Mutating an antibody Fv against sporulation protein YqfC

The target is sporulation protein YqfC from an Oscillospiraceae bacterium.

Target sequence: MKKRMGKRAVSARKSKKEQLSGLLDIPLDMVADVPHITMNDNRELSIENYKSIEVYEPVRICLRCKTYCIVITGNRLEINAITDEEILIHGDINSLSFL

Starting heavy chain (HC) and light chain (LC), each numbered sequentially: VH: EVQLAESGGGLVQPGGSLRLSCAASGFTLRNSDMHWVRQVTGNGLEWVSTIYNKGDIDYSDSVKGRFTVSRENAKNALFLQINGLRAGDTAVYYCARVEVLRPGRSELWGRGTLVTVSS VL: DIQMTQSPSSLSASLGDRVTITCRASQTVYDFLNWYQQKPGKAPKLLIYGVTTLEIGVPSRFSGSGSGTDFTLTISSLQPEDFATYYCQQTDLSGLITFGQGTRLEIK

This is the structural model for those sequences.
Amino acid sequence: MKKRMGKRAVSARKSKKEQLSGLLDIPLDMVADVPHITMNDNRELSIENYKSIEVYEPVRICLRCKTYCIVITGNRLEINAITDEEILIHGDINSLSFL
Amino acid sequence: EVQLAESGGGLVQPGGSLRLSCAASGFTLRNSDMHWVRQVTGNGLEWVSTIYNKGDIDYSDSVKGRFTVSRENAKNALFLQINGLRAGDTAVYYCARVEVLRPGRSELWGRGTLVTVSS
Amino acid sequence: DIQMTQSPSSLSASLGDRVTITCRASQTVYDFLNWYQQKPGKAPKLLIYGVTTLEIGVPSRFSGSGSGTDFTLTISSLQPEDFATYYCQQTDLSGLITFGQGTRLEIK
Repeated sequence: MKKRMGKRAVSARKSKKEQLSGLLDIPLDMVADVPHITMNDNRELSIENYKSIEVYEPVRICLRCKTYCIVITGNRLEINAITDEEILIHGDINSLSFL
Repeated sequence: EVQLAESGGGLVQPGGSLRLSCAASGFTLRNSDMHWVRQVTGNGLEWVSTIYNKGDIDYSDSVKGRFTVSRENAKNALFLQINGLRAGDTAVYYCARVEVLRPGRSELWGRGTLVTVSS
Repeated sequence: DIQMTQSPSSLSASLGDRVTITCRASQTVYDFLNWYQQKPGKAPKLLIYGVTTLEIGVPSRFSGSGSGTDFTLTISSLQPEDFATYYCQQTDLSGLITFGQGTRLEIK
């Protein structure tokens, strides 16, 4: 089950864990289907590797993932895009919880 | 307007097979999570399988290895191949859609198709 | 596997009554708990999802509550169209779905 860092790793090994751009050079979600979350301000949220949307309300979105749920609370929450791998959420995001 | 219609049920002998169909009209199946749920007469609901919007499939333990779900986007239809049928598989089989692109959990259910396994 | 046990299995109530149906899980479940109504000869109809959220078009006399292992569906003032069987339903993290055994509500 050991993931290998491929030859596509960015040359700066020291920042591999903290650089999201380094993760883009590794085409696998190298942590075996864990969610990959990117947030722009408190207004835009992108989540990869979720399993399903279980709750979708303007004040609460709940995603089911492999080992936990992601609960997003806020106002005027909207799913703006869904692709095969990614969900894009916009709105006034108040909290992100892992249950 | 927006409808699901199951078909393919009928009387079958133990060990036999049927192919159930769930035809969608008024919406595109590939944008939805789809479920098969069955109900034995006089009894409660039992989940059978889920095919997710993304294409992944889950099965209940009671049908794993015997039932196969498929989605044919060109036909806008969901299928359930049911093999190795037993008396315990006698039930009304429903397909159901869960909409994932609209706020709220919108569910649409078909009217069901009856599968009877003769003893 | 999680088992869902509903109480009572059946009940009779008069128009206007407050009716409470409970659902108990064999272990703690997430807030992926739903309630369905089913009338004879018809497919189930979603009433409440996510423990508390009413589906569009469901009258406000219906409400859901609970957490952990104990969940409740309440009808605040019973109407003639509420005669039905009610099911709770949960989804676990692996995607396995379990329904309660049902509660038959008869109007008397």

All structures and outcomes here come from computer prediction, and none was measured in a lab.

Round 1 tests LC Gly95Phe in CDR-L3, where the glycine only grazes target Arg64. Computed binding goes down sharply, and the variant has no reliable pose. The loop may lack room for a ring or need glycine's flexibility. The starting design remains the reference, the design each mutation is made on and compared with.

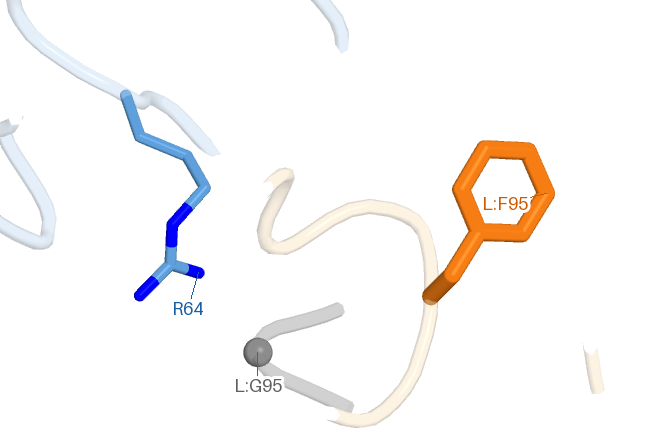
LC Gly95Phe near target Arg64, with the old side chain in gray, the new one in orange and target residues in blue. Throughout, dashed lines are the polar contacts of just the one model drawn; the discussion ignores those that don't recur across predictions.

Round 2 tries LC Leu93Val. This CDR-L3 leucine lies against target Arg64, Thr67 and Tyr68, and its backbone hydrogen-bonds to Arg64. The variant ranks higher and becomes the reference. Valine keeps the hydrogen bond and meets target Tyr68, Cys69 and Leu99 in a shifted pose. HC Tyr52 and Asp56 gain contact with target Lys51, while Tyr52 loses a hydrogen bond to target Arg64. The shorter side chain may fit this largely nonpolar patch better, though the wider rearrangement could also contribute.

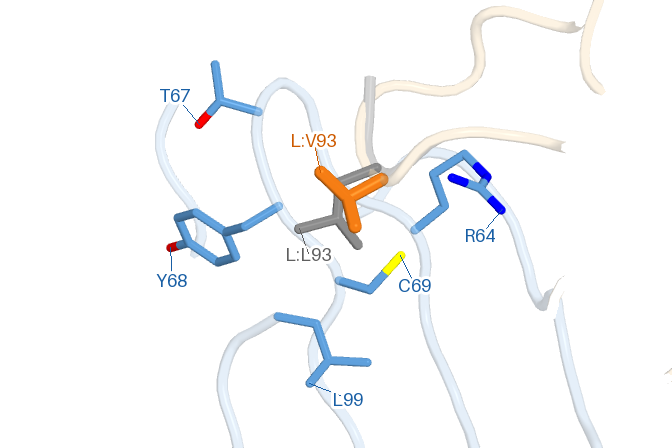
LC Leu93Val with target Arg64, Thr67, Tyr68, Cys69 and Leu99.

Round 3 makes LC Gly50Arg in CDR-L2, where the glycine has no lasting contact with the target. The mutation is predicted to boost binding and joins Val93 in the reference. Arginine lies along target Val55 and Glu57 and forms a salt bridge with Glu57, which probably outweighs repulsion from nearby target Arg60. CDR-H3 also regains contacts with target Tyr56 and Ile82, although HC Val100 loses its hold on target residues 53 to 55.

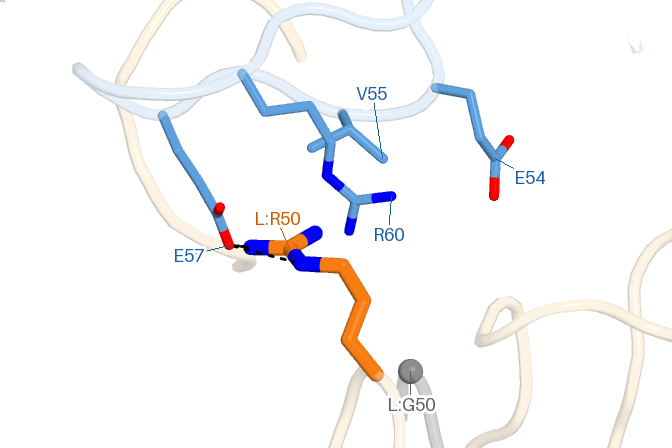
LC Gly50Arg with target Glu54, Val55, Glu57 and Arg60.

In round 4 the mutation is LC Asp92Ser, at a CDR-L3 residue whose backbone hydrogen-bonds to target Arg64. It ranks far lower. Serine keeps that bond, but LC Val93 loses its own to Arg64, and new bonds from LC Thr91 and Ser94 apparently do not compensate. Aspartate may help shape the loop or offer a favorable charge near the arginine.

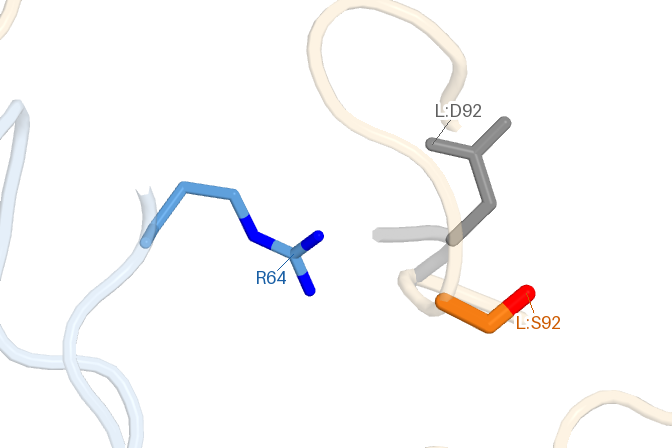
LC Asp92Ser with target Arg64.

Round 5 introduces HC Tyr52Gln in CDR-H2, replacing a ring that rests on target Lys51 and Ser52. Computed binding drops steeply, and no dependable pose emerges. Flexible, polar glutamine probably cannot replace the flat surface that tyrosine offers the lysine's hydrocarbon stem.

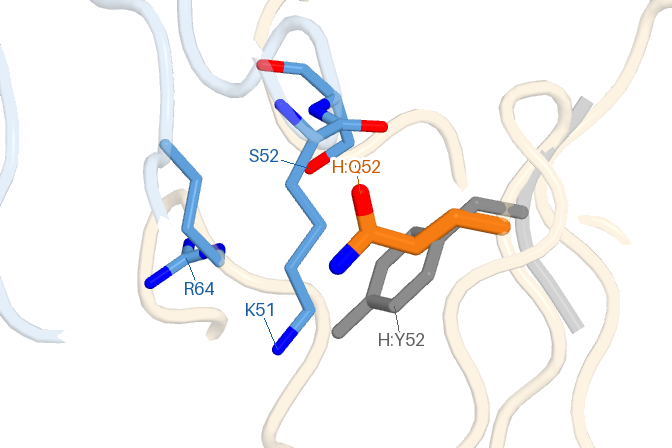
HC Tyr52Gln near target Lys51, Ser52 and Arg64.

Round 6 tests LC Leu96Ala, at a CDR-L3 position with no consistent target contact. This is predicted to diminish binding. Alanine makes no consistent contact either, so the interface does not explain the result. Leucine might support the loop from within the antibody.

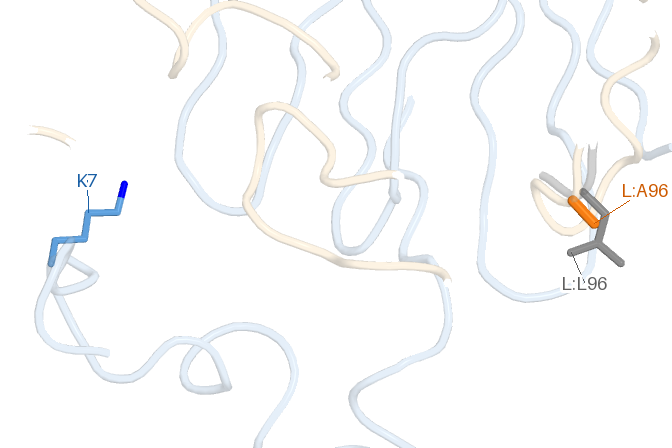
LC Leu96Ala with target Lys7.

Round 7 combines LC Tyr30Glu and LC Val93Ala. Tyr30, in CDR-L1, touches target Leu99, while Val93 sits against target Tyr68, Cys69 and Leu99. The pair ranks much lower than the reference. Glu30 still reaches Leu99, but Ala93 retains only the backbone bond to target Arg64, and LC Phe32 loses contact with Leu99. Thinner nonpolar packing is a plausible cause, though the two mutations cannot be judged separately.

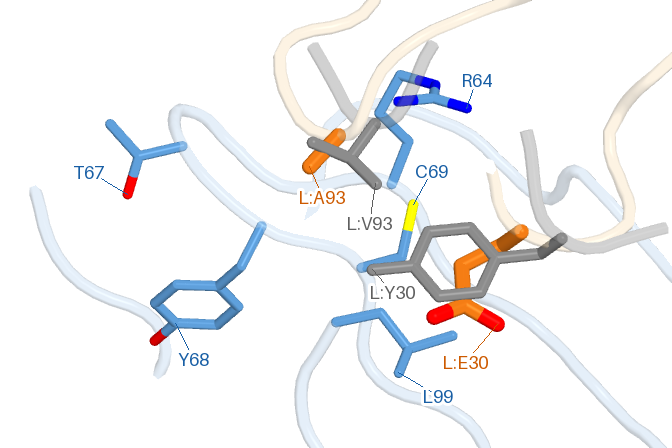
LC Val93Ala and Tyr30Glu with target Arg64, Thr67, Tyr68, Cys69 and Leu99.

Round 8 returns to the ring lying on target Lys51 and Ser52, with HC Tyr52Thr. Computed binding falls a long way, leaving the pose uncertain. Threonine has a hydroxyl but little reach. Together with the glutamine result, this suggests that the aromatic surface matters more than polarity here.

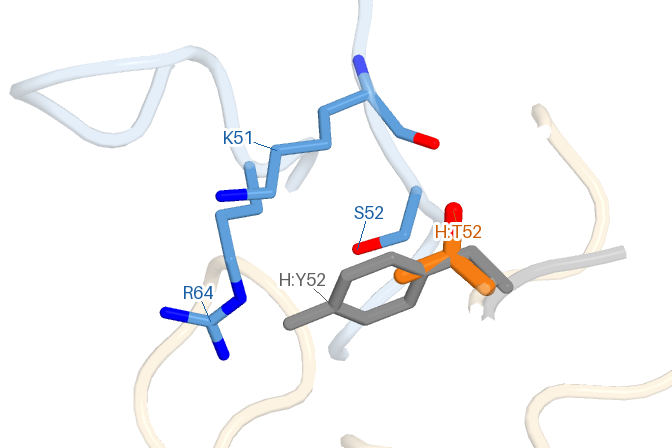
HC Tyr52Thr near target Lys51, Ser52 and Arg64.

Round 9 makes LC Phe32Trp. This CDR-L1 phenylalanine nestles among target Glu54, Cys62, Cys69 and Leu99. The mutation is predicted to diminish binding greatly. Of those partners tryptophan keeps only Cys69, and LC Val93 loses contact with target Tyr68. The double ring seems too large to settle into the same space.

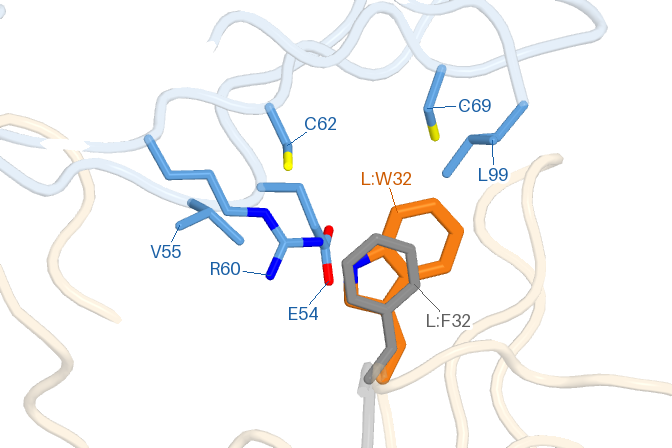
LC Phe32Trp with target Glu54, Cys62, Cys69 and Leu99.

Round 10 replaces the same phenylalanine through LC Phe32Glu. The variant ranks far lower and cannot be placed reliably on the target. A carboxylate is probably unwelcome among nonpolar side chains and beside the like charge of target Glu54.

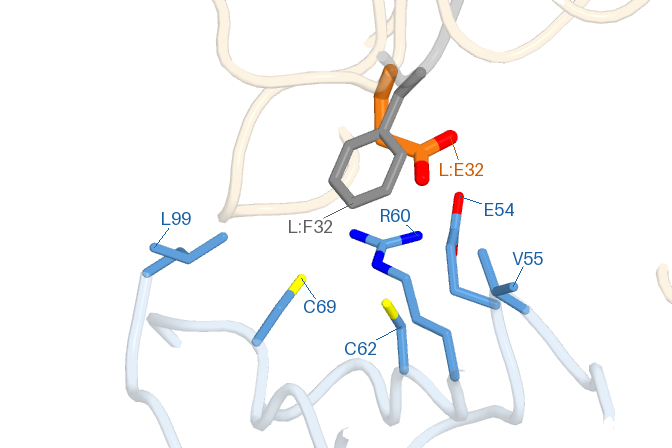
LC Phe32Glu near target Glu54, Cys62, Cys69 and Leu99.

Round 11 tries LC Phe32Leu at that site. Computed binding again goes down heavily, with no trustworthy pose. Leucine is nonpolar, so hydrophobicity alone appears insufficient. All three replacements point to a need for phenylalanine's size and flat shape.

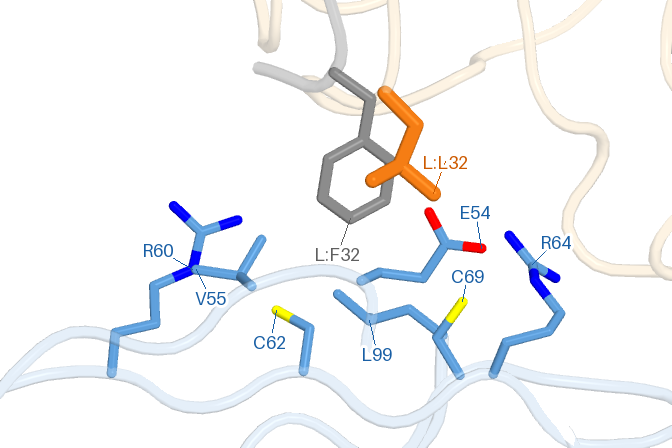
LC Phe32Leu near target Glu54, Cys62, Cys69 and Leu99.

Round 12 pairs HC Pro103Leu with LC Asp92Gly. The CDR-H3 proline leans on target Tyr56, and the aspartate's backbone bonds to target Arg64. This combination ranks well below the reference and yields no convincing pose. Losing Asp92 was already costly in round 4 and could account for the drop, so the effect of Leu103 remains unknown.

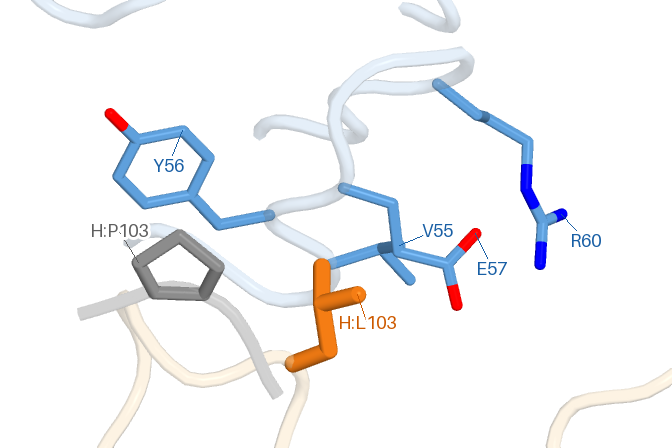
HC Pro103Leu near target Val55, Tyr56, Glu57 and Arg60.

Round 13 brings together LC Tyr30Trp and LC Leu96Asp. The tyrosine contacts target Leu99, while the leucine has no regular partner on the target. Computed binding goes down. Trp30 keeps the Leu99 contact and Asp96 finds none, but LC Val93 loses target Tyr68 and LC Ser94 loses its backbone bond to target Lys51. Removing Leu96 may unsettle CDR-L3, in line with round 6, although tryptophan could share the blame.

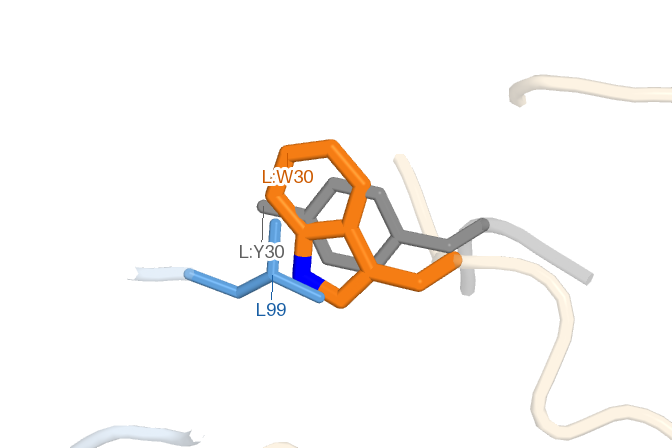
LC Tyr30Trp with target Leu99.

Round 14 tests LC Thr91Trp in CDR-L3, where threonine just brushes target Glu54 and Arg64. A large loss of binding is predicted. Tryptophan only skims Glu54, and the pose moves. HC Tyr52 trades target Lys51 for Arg64, which also forms a salt bridge with HC Asp58, while HC Leu101 leaves target Ile82. The bulky ring probably forces a poorer overall fit despite the new contacts.

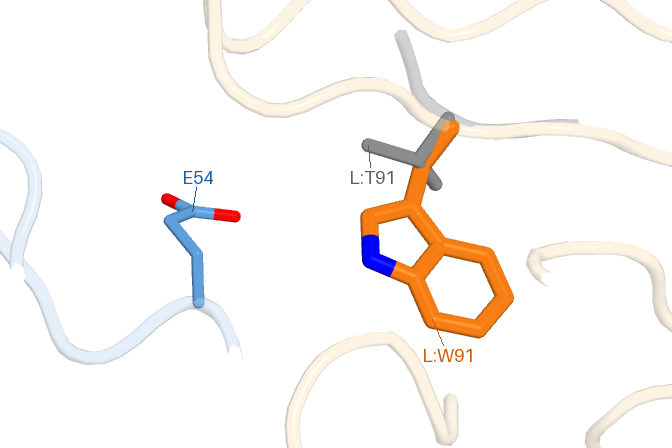
LC Thr91Trp with target Glu54.

Round 15 combines HC Leu101Pro and HC Pro103Gly in CDR-H3. The leucine rests on target Ile82 and the proline on target Tyr56. Computed binding goes up, and both mutations enter the reference. Pro101 only grazes Tyr56, but Gly103 makes a backbone-to-backbone hydrogen bond with it, taking over from HC Gly104. HC Arg102 now lies against target Tyr56 and Pro58, and HC Val100 against target Val55. Moving the rigid proline and freeing position 103 may let the loop follow the target strand more closely, but neither mutation can be credited alone.

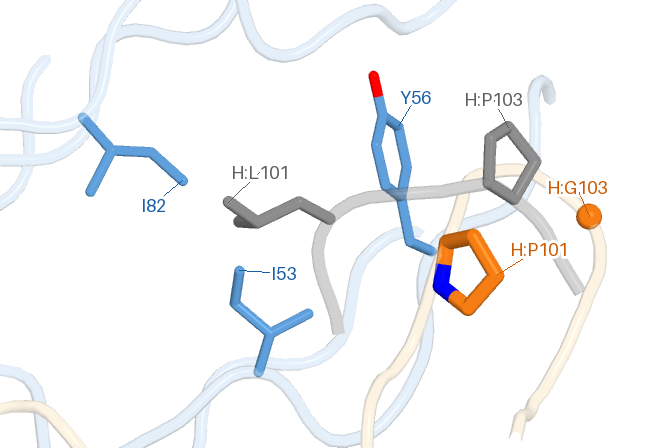
HC Leu101Pro and Pro103Gly with target Ile53, Tyr56 and Ile82.

The best design carries LC Leu93Val, LC Gly50Arg, HC Leu101Pro and HC Pro103Gly. It ranks far higher than the start, and its interface is predicted with confidence.

Final sequences: VH: EVQLAESGGGLVQPGGSLRLSCAASGFTLRNSDMHWVRQVTGNGLEWVSTIYNKGDIDYSDSVKGRFTVSRENAKNALFLQINGLRAGDTAVYYCARVEVPRGGRSELWGRGTLVTVSS VL: DIQMTQSPSSLSASLGDRVTITCRASQTVYDFLNWYQQKPGKAPKLLIYRVTTLEIGVPSRFSGSGSGTDFTLTISSLQPEDFATYYCQQTDVSGLITFGQGTRLEIK

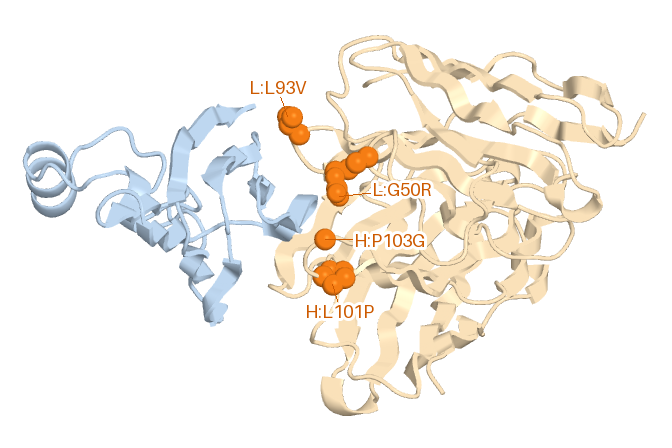
The final complex, with the target in pale blue, the antibody in pale orange and the mutated side chains as orange spheres.

Against this target, the predictions favor closely sized nonpolar side chains on the patch formed by Cys62, Tyr68, Cys69 and Leu99: phenylalanine at LC 32 and valine at LC 93, with LC Tyr30 alongside. They favor an aromatic ring at HC 52 over target Lys51 and Ser52, and arginine at LC 50 opposite target Glu57. The final model also pairs HC Asp58 with target Lys51 and LC Asp31 with target Arg60, though neither aspartate was varied.

Backbone fit appears important too. The favored CDR-H3 has Pro101 and Gly103 together and hydrogen-bonds to the backbone of target Tyr56, while CDR-L3 bonds to target Arg64 and Lys51 through its main chain. The predictions argue against large rings at LC 91 and 95, against swapping LC Phe32 for something larger, aliphatic or acidic, and against smaller polar residues at HC 52. They also favor keeping LC Asp92 and Leu96, even though neither side chain has an evident partner on the target.